The target is a bacterial peptidase.

Target sequence: MIQSFQHKGLRLFFENEDTAKLPAAHTNRIRNILTRLEFAKSLEDIGTPGSRLHSLSGKLKGFYAVNVSGNWRIIFRFEHGNAYDVDYLDYH

Starting nanobody, numbered sequentially along the chain: QLQLVESGGGLVQAGGSLRLSCTASGSVRFMGWFRQGPGKEREFVAVIYWISGSTYYVDSVKGRFTISRDNAKNTLYLQMNSLKSEDTAVYYCAAKRFGELEDYYWGKGTRVTVSS

Here is the predicted structure of the unmutated complex.
Amino acid sequence: MIQSFQHKGLRLFFENEDTAKLPAAHTNRIRNILTRLEFAKSLEDIGTPGSRLHSLSGKLKGFYAVNVSGNWRIIFRFEHGNAYDVDYLDYH
Amino acid sequence: QLQLVESGGGLVQAGGSLRLSCTASGSVRFMGWFRQGPGKEREFVAVIYWISGSTYYVDSVKGRFTISRDNAKNTLYLQMNSLKSEDTAVYYCAAKRFGELEDYYWGKGTRVTVSS
Repeated sequence: MIQSFQHKGLRLFFENEDTAKLPAAHTNRIRNILTRLEFAKSLEDIGTPGSRLHSLSGKLKGFYAVNVSGNWRIIFRFEHGNAYDVDYLDYH
Repeated sequence: QLQLVESGGGLVQAGGSLRLSCTASGSVRFMGWFRQGPGKEREFVAVIYWISGSTYYVDSVKGRFTISRDNAKNTLYLQMNSLKSEDTAVYYCAAKRFGELEDYYWGKGTRVTVSS
């Protein structure tokens, strides 16, 4: 289950289907990713072909990332079926 | 309080079909199905978002199960085709409401038994 967000626009979208703080072109892709995070038991359940699920390093050590579009990523911490600090950012 | 009432469980031969139903007493953000097989943990099966109609399935049921809704009846369906013995479980309806961070609302479950 998703337990926390760092991104207020993602939280509003997840809780209320409010898209006002998100790019309209990314909404369906974001919903698919958030749904996988909500129902995943393990990281295997989150990764799909083309999502490029991978761990991050440096300042973001302990996070995983999946692609949304272009350089835009959803990043999260994941432990025992729970997702934490879910964020949406431009990452190179 | 949101109430969820399942029906449609039963005994079916492998390769057969069943349709489960779940009626909700109020508005939902999404509804879905979980199942718990003998000696197993409860696992996710499928979900539908009520407004958008977007669906998501666990890989093991893709192509065999179809989740759908009837907005007028406030009712969730799960059409289960090509049933296998590993699909034997108690199936639970689950939902979340808008603006909530609470746990799922749960039905009491409906039993599905697939015999060879």

All structures and effects described here come from computation, and none has been measured in an experiment.

Problem 1. What does R29H/Y104W, in the nanobody's CDR1 and CDR3 loops, do to the starting design?

Solution. Computed binding goes down, so the starting design remains the incumbent, the best so far. The new side chains keep the hydrogen bonds to the target's F14 backbone and to E38, but W104 loses tyrosine's contact with target M1. That loss may matter, though the trial cannot separate the two substitutions.

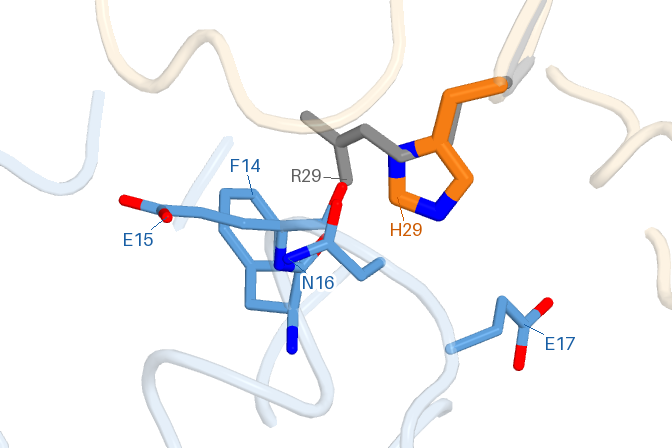
R29H beside target F14, E15, N16 and E17, with the old side chain gray, the new one orange and target residues blue. These views use one predicted model apiece and draw its polar contacts as dashes; the text counts only contacts that most of the models share.

Problem 2. How does V47Y, at the base of CDR2, fare?

Solution. It is disfavored by the calculation. Tyrosine rests against target F39 as valine does, but binder F30 loses its own contact with that ring. The bulkier residue may crowd this hydrophobic patch, outweighing new CDR2 contacts with target E17.

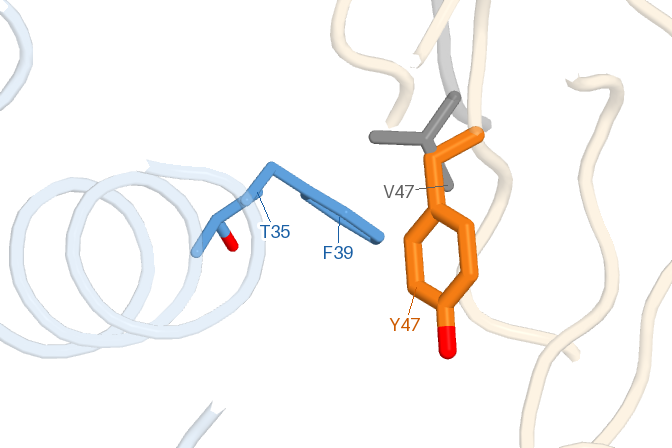
V47Y with target T35 and F39.

Problem 3. What follows from V47S/Y56Q, on either side of CDR2?

Solution. Predicted affinity is far lower. In the incumbent, V47 touches target F39, while Y56 lies against target T35 and R36 and hydrogen-bonds to the latter. The variant cannot be placed reliably, so its contacts are unknown, but smaller polar side chains plausibly cover this surface poorly.

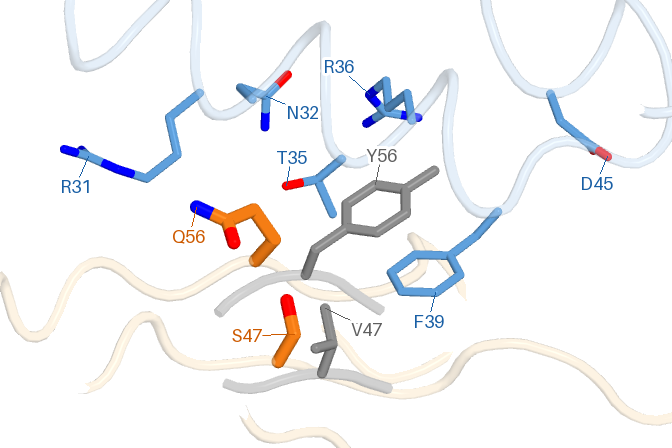
V47S/Y56Q near target T35, R36 and F39.

Problem 4. What is the effect of D103E/Y104P in CDR3?

Solution. The calculation disfavors the pair. E103 makes fuller contact with target M1 than aspartate does, but P104 keeps only M1, giving up target F39 and the hydrogen bond to E38. Proline lacks tyrosine's aromatic ring and hydroxyl, a likely part of the cost.

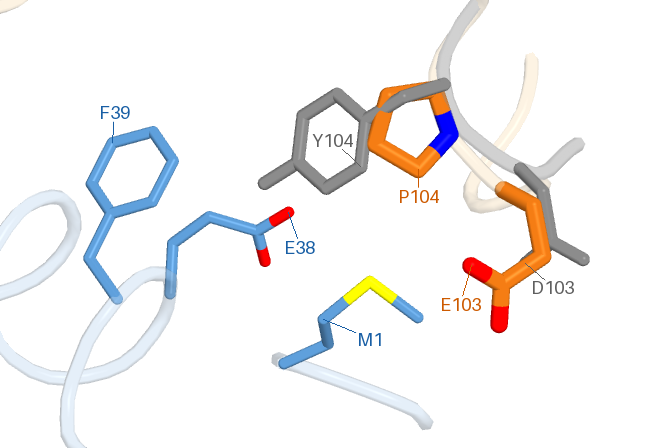
D103E/Y104P with target M1, E38 and F39.

Problem 5. How does the design respond to Y49S/D103L, in CDR2 and CDR3?

Solution. Computed binding falls sharply, and no dependable binding geometry emerges. The incumbent's Y49 lies against target R31 and T35 and hydrogen-bonds to T35, whereas D103 only grazes target M1. Losing the ring is the likelier cause, although it is not tested alone.

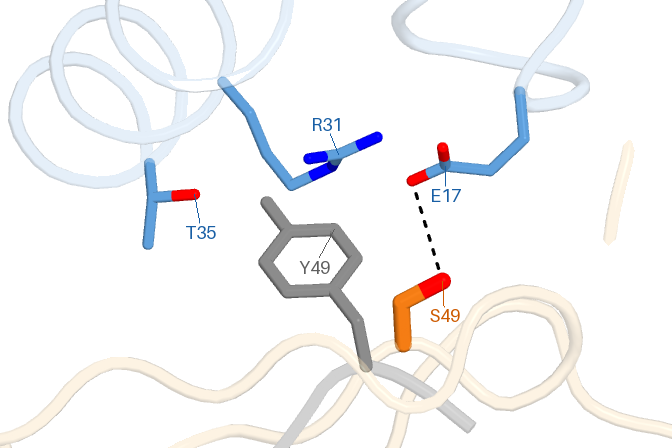
Y49S with target E17, R31 and T35.

Problem 6. What about Y49N/L101K in the same loops?

Solution. This pair is strongly disfavored by the calculation. N49 hydrogen-bonds to target E17 but abandons R31 and T35. K101 leaves target E15, despite their opposite charges, and merely brushes M1 and Q3. Binder G99 also loses its backbone hydrogen bonds to target E15 and N16, so both loops appear to suffer.

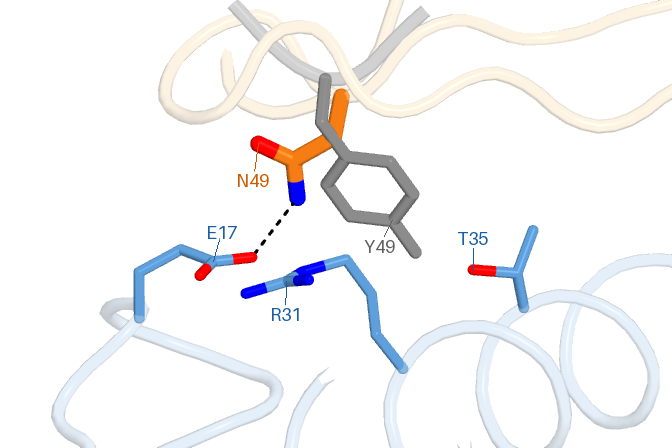
Y49N with target E17, R31 and T35.

Problem 7. Where does V47M/G99T lead?

Solution. Predicted affinity is much lower. M47 keeps target F39 and reaches T35 as well. T99, however, has no stable contact, whereas glycine's backbone hydrogen-bonds to target E15 and N16, and binder L101 also leaves E15. Glycine may permit a CDR3 shape that threonine resists, though methionine could share the blame.

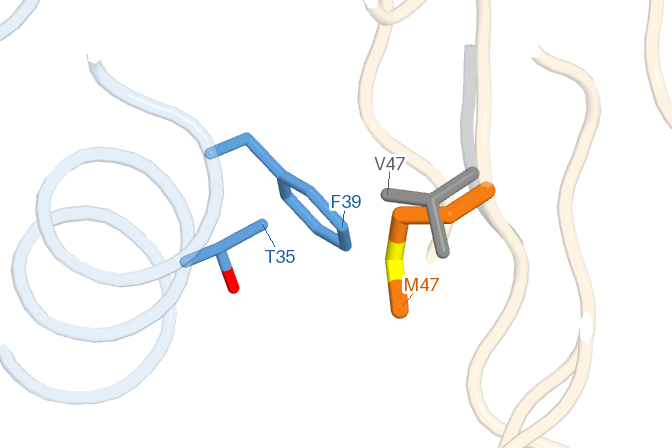
V47M with target T35 and F39.

Problem 8. What does the single CDR1 substitution F30M do?

Solution. Computed binding goes up greatly, and this variant becomes the incumbent. Methionine touches target F39 just as phenylalanine does. The difference appears in CDR2, where the backbones of W50, I51 and S52 gain hydrogen bonds to target E17. A flexible side chain in place of a rigid ring may let the neighboring loop settle against the target.

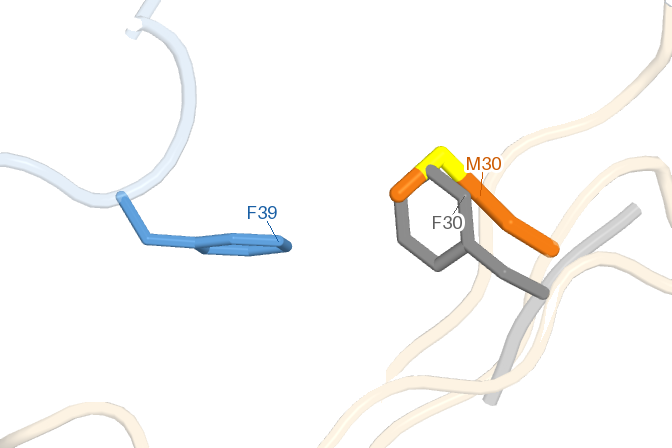
F30M with target F39.

Problem 9. With M30 in place, how does F98P in CDR3 fare?

Solution. Predicted affinity is essentially unchanged, and the substitution is not kept. Phenylalanine lies against target N16, while proline only skims E15 and N16, suggesting that the ring contributes little. A close approach between like charges, binder K62 and target R36, also disappears.

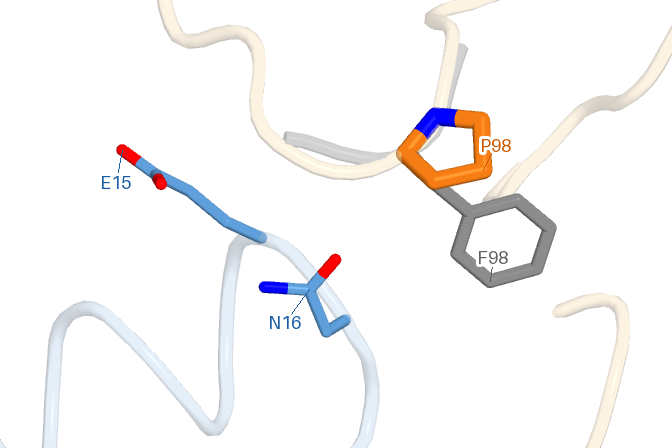
F98P with target E15 and N16.

Problem 10. What happens with R29V/Y49W?

Solution. The calculation favors the pair, and both substitutions join M30 in the incumbent. V29 gives up arginine's hydrogen bonds to the target backbone and sits against target E15, N16 and E17. W49 retains tyrosine's contacts with target E17 and R31 and the hydrogen bond to T35, while adding F14.

Binder M30 and K96 also gain target F14, at the cost of their respective F39 contact and E38 salt bridge. Better burial of the hydrophobic F14 may explain the gain, but neither substitution can be credited alone.

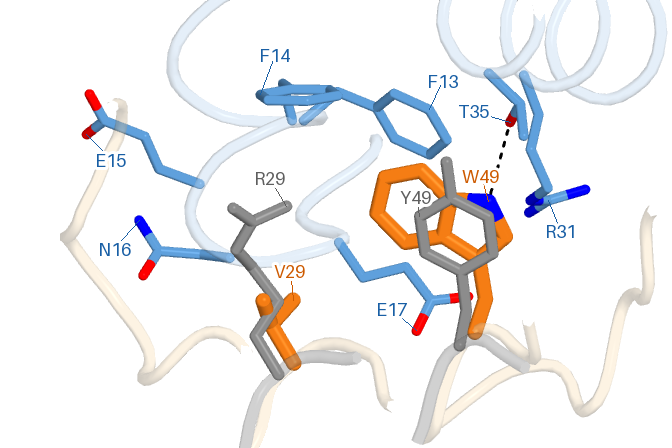
R29V/Y49W with target F13 through E17, R31 and T35.

Problem 11. How does S52V in CDR2 compare with this incumbent?

Solution. Computed binding goes down. Serine hydrogen-bonds to target E17 through both backbone and side chain, and valine keeps only the backbone bond. A new contact with target R31 apparently fails to make up for replacing a hydroxyl with a branched, nonpolar group beside the carboxylate.

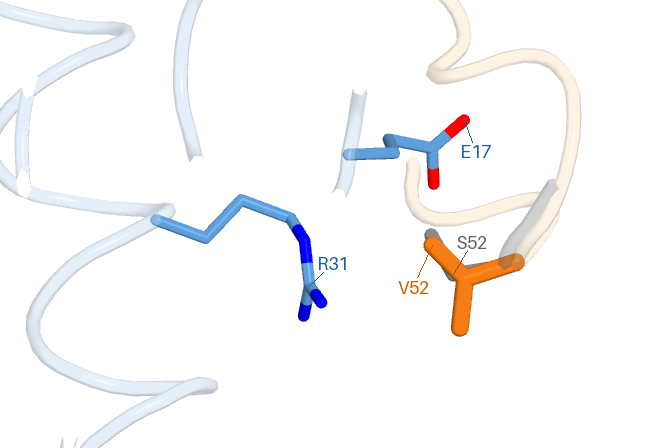
S52V with target E17 and R31.

Problem 12. What is the result of W49E/L101I?

Solution. Predicted affinity is far lower, with no trustworthy placement of the nanobody. Glutamate removes the ring that spans target F14, E17 and R31 and may be repelled by E17. Isoleucine could also fit less well where L101 meets target F5 and F14.

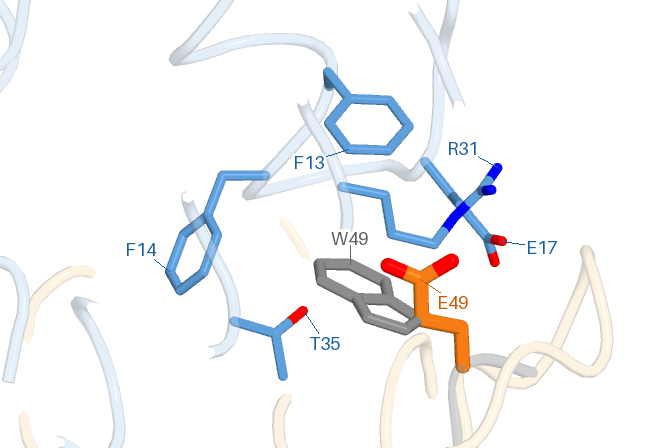
W49E overlaid on the incumbent's pose, near target F14, E17, R31 and T35.

Problem 13. How does CDR2 respond to W49D/S52R?

Solution. The calculation strongly disfavors it, and the complex is too uncertain to assign contacts. The pair removes both tryptophan's broad surface and the serine hydroxyl that bonds to target E17. As in the previous trial, an acid replacing the ring at binder position 49 is a plausible cause.

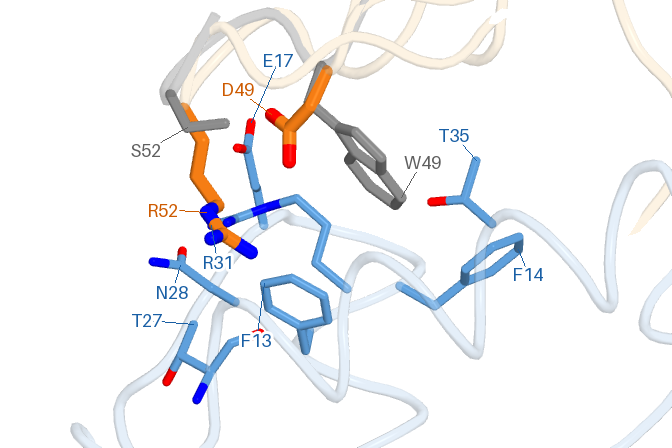
W49D/S52R overlaid on the incumbent's pose, near target F14, E17, R31 and T35.

Problem 14. What does F98P/E102T do in CDR3?

Solution. Computed binding goes up, and both substitutions are carried forward. T102 settles against target M1 and Q3, which glutamate hardly reaches, while P98 has only glancing contact with target E15 and N16. Binder M30 regains target F39 as Y104 loses it. F98P alone is neutral in an earlier background, so the compact, uncharged threonine is the likelier contributor, though a joint effect remains possible.

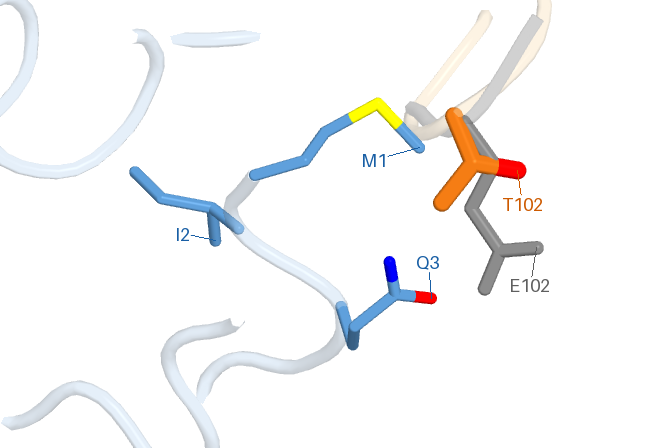
E102T with target M1, I2 and Q3.

Problem 15. What comes of V47Q/P98A?

Solution. Computed binding stays about level, and the incumbent stands. Q47 keeps target F39 and adds T35, while A98 is as loosely engaged as proline. Binder K96 recovers its salt bridge to target E38, but both it and M30 lose target F14. These changes may offset one another.

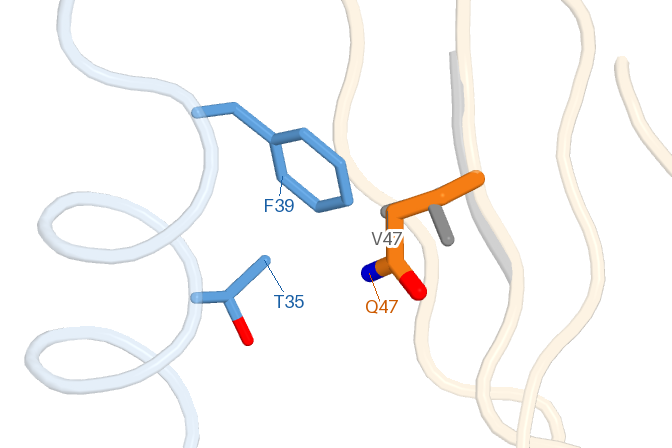
V47Q with target T35 and F39.

Problem 16. How does W49Y/I51V fare?

Solution. Predicted affinity is lower. V51 preserves isoleucine's contacts with target E17, and Y49 keeps the hydrogen bond to target T35. However, binder positions 49, 30 and 96 all lose target F14. The smaller ring is the probable cause, and new contacts between binder S54 and target R31 do not appear to compensate.

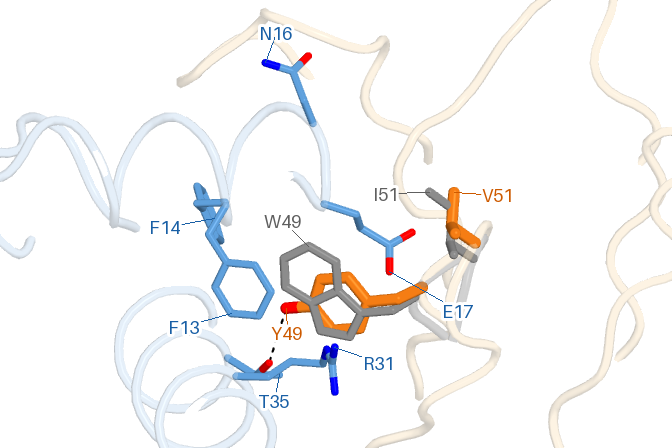
W49Y/I51V near target F14, E17, R31 and T35.

Problem 17. What does S52R do on its own?

Solution. The calculation shows no clear preference, so serine stays. R52 retains the backbone hydrogen bond to target E17, loses the side-chain one and approaches the like charge of target R31. The contacts do not explain why arginine is tolerated when valine is not. The result does point to W49D as the main liability in trial 13.

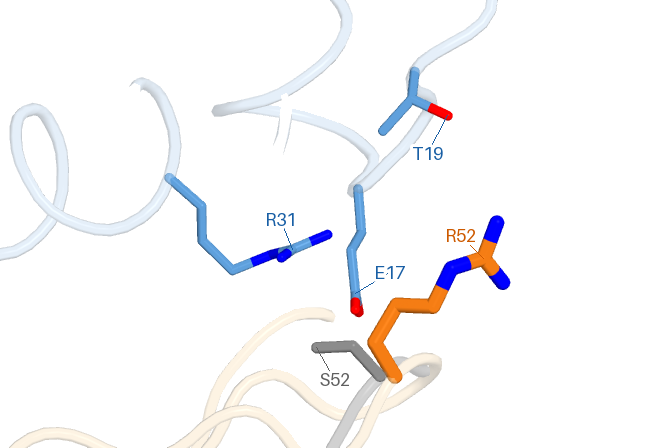
S52R with target E17, T19 and R31.

Problem 18. What happens when V29R/W49Y restores two starting residues?

Solution. Computed binding goes down, and the incumbent is retained. R29 again hydrogen-bonds to the backbone of target F14 and E15, and binder K96 regains its salt bridge to target E38. Yet binder positions 49, 30 and 96 lose F14, and T102 loses target M1. Together with trial 16, this suggests that the cluster around F14 is worth more than the recovered polar contacts.

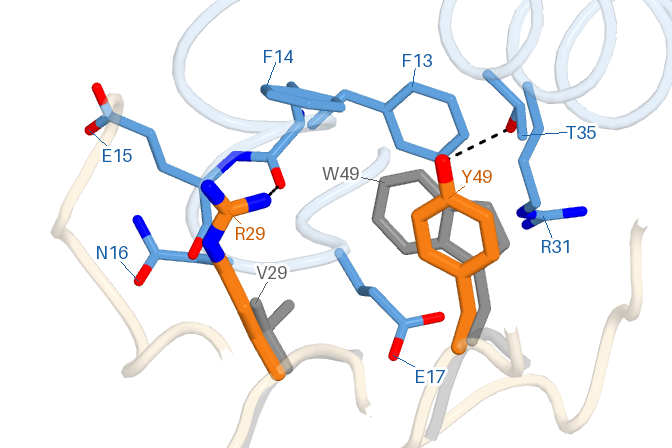
V29R/W49Y with target F13 through E17, R31 and T35.

The best design overall comes from trial 14 and carries R29V/F30M/Y49W/F98P/E102T. Its predicted affinity is far higher than that of the start, and its interface is modelled with confidence.

Final sequence: QLQLVESGGGLVQAGGSLRLSCTASGSVVMMGWFRQGPGKEREFVAVIWWISGSTYYVDSVKGRFTISRDNAKNTLYLQMNSLKSEDTAVYYCAAKRPGELTDYYWGKGTRVTVSS

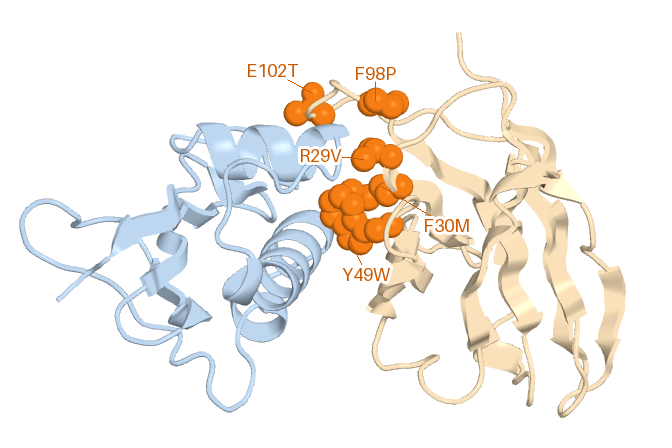
The whole final complex, with the target pale blue, the binder pale orange and side chains that differ from the start as orange spheres.

The predictions favor a binder that covers the target's F14 and F39 and surrounds its E17 with hydrogen-bond donors. At binder position 49 they favor a large aromatic residue, best of all tryptophan, which reaches target F14, E17 and R31 while bonding to T35, here accompanied by valine at binder position 29. Flexible methionine is preferred to phenylalanine at position 30, where it touches both target rings, and binder F34, F44 and V47 complete the cover over F39. The backbone of binder residues 50 to 52 and the S52 hydroxyl supply the bonds to E17.

Around this core, the favored designs keep Y56 against target T35 and R36, G99 bonded to target E15 and N16, and Y104 bonded to target E38. In the best design, L101 meets target F5 and F14, and a compact T102 meets target M1 and Q3. Binder position 98 appears tolerant.

The calculation disfavors tyrosine at binder position 47 and valine at 52. Replacements of Y56, G99, L101 or Y104 also call for caution, although they appear only in pairs. The most consistent warning concerns position 49, where every variant with a small polar or acidic residue has far lower predicted affinity.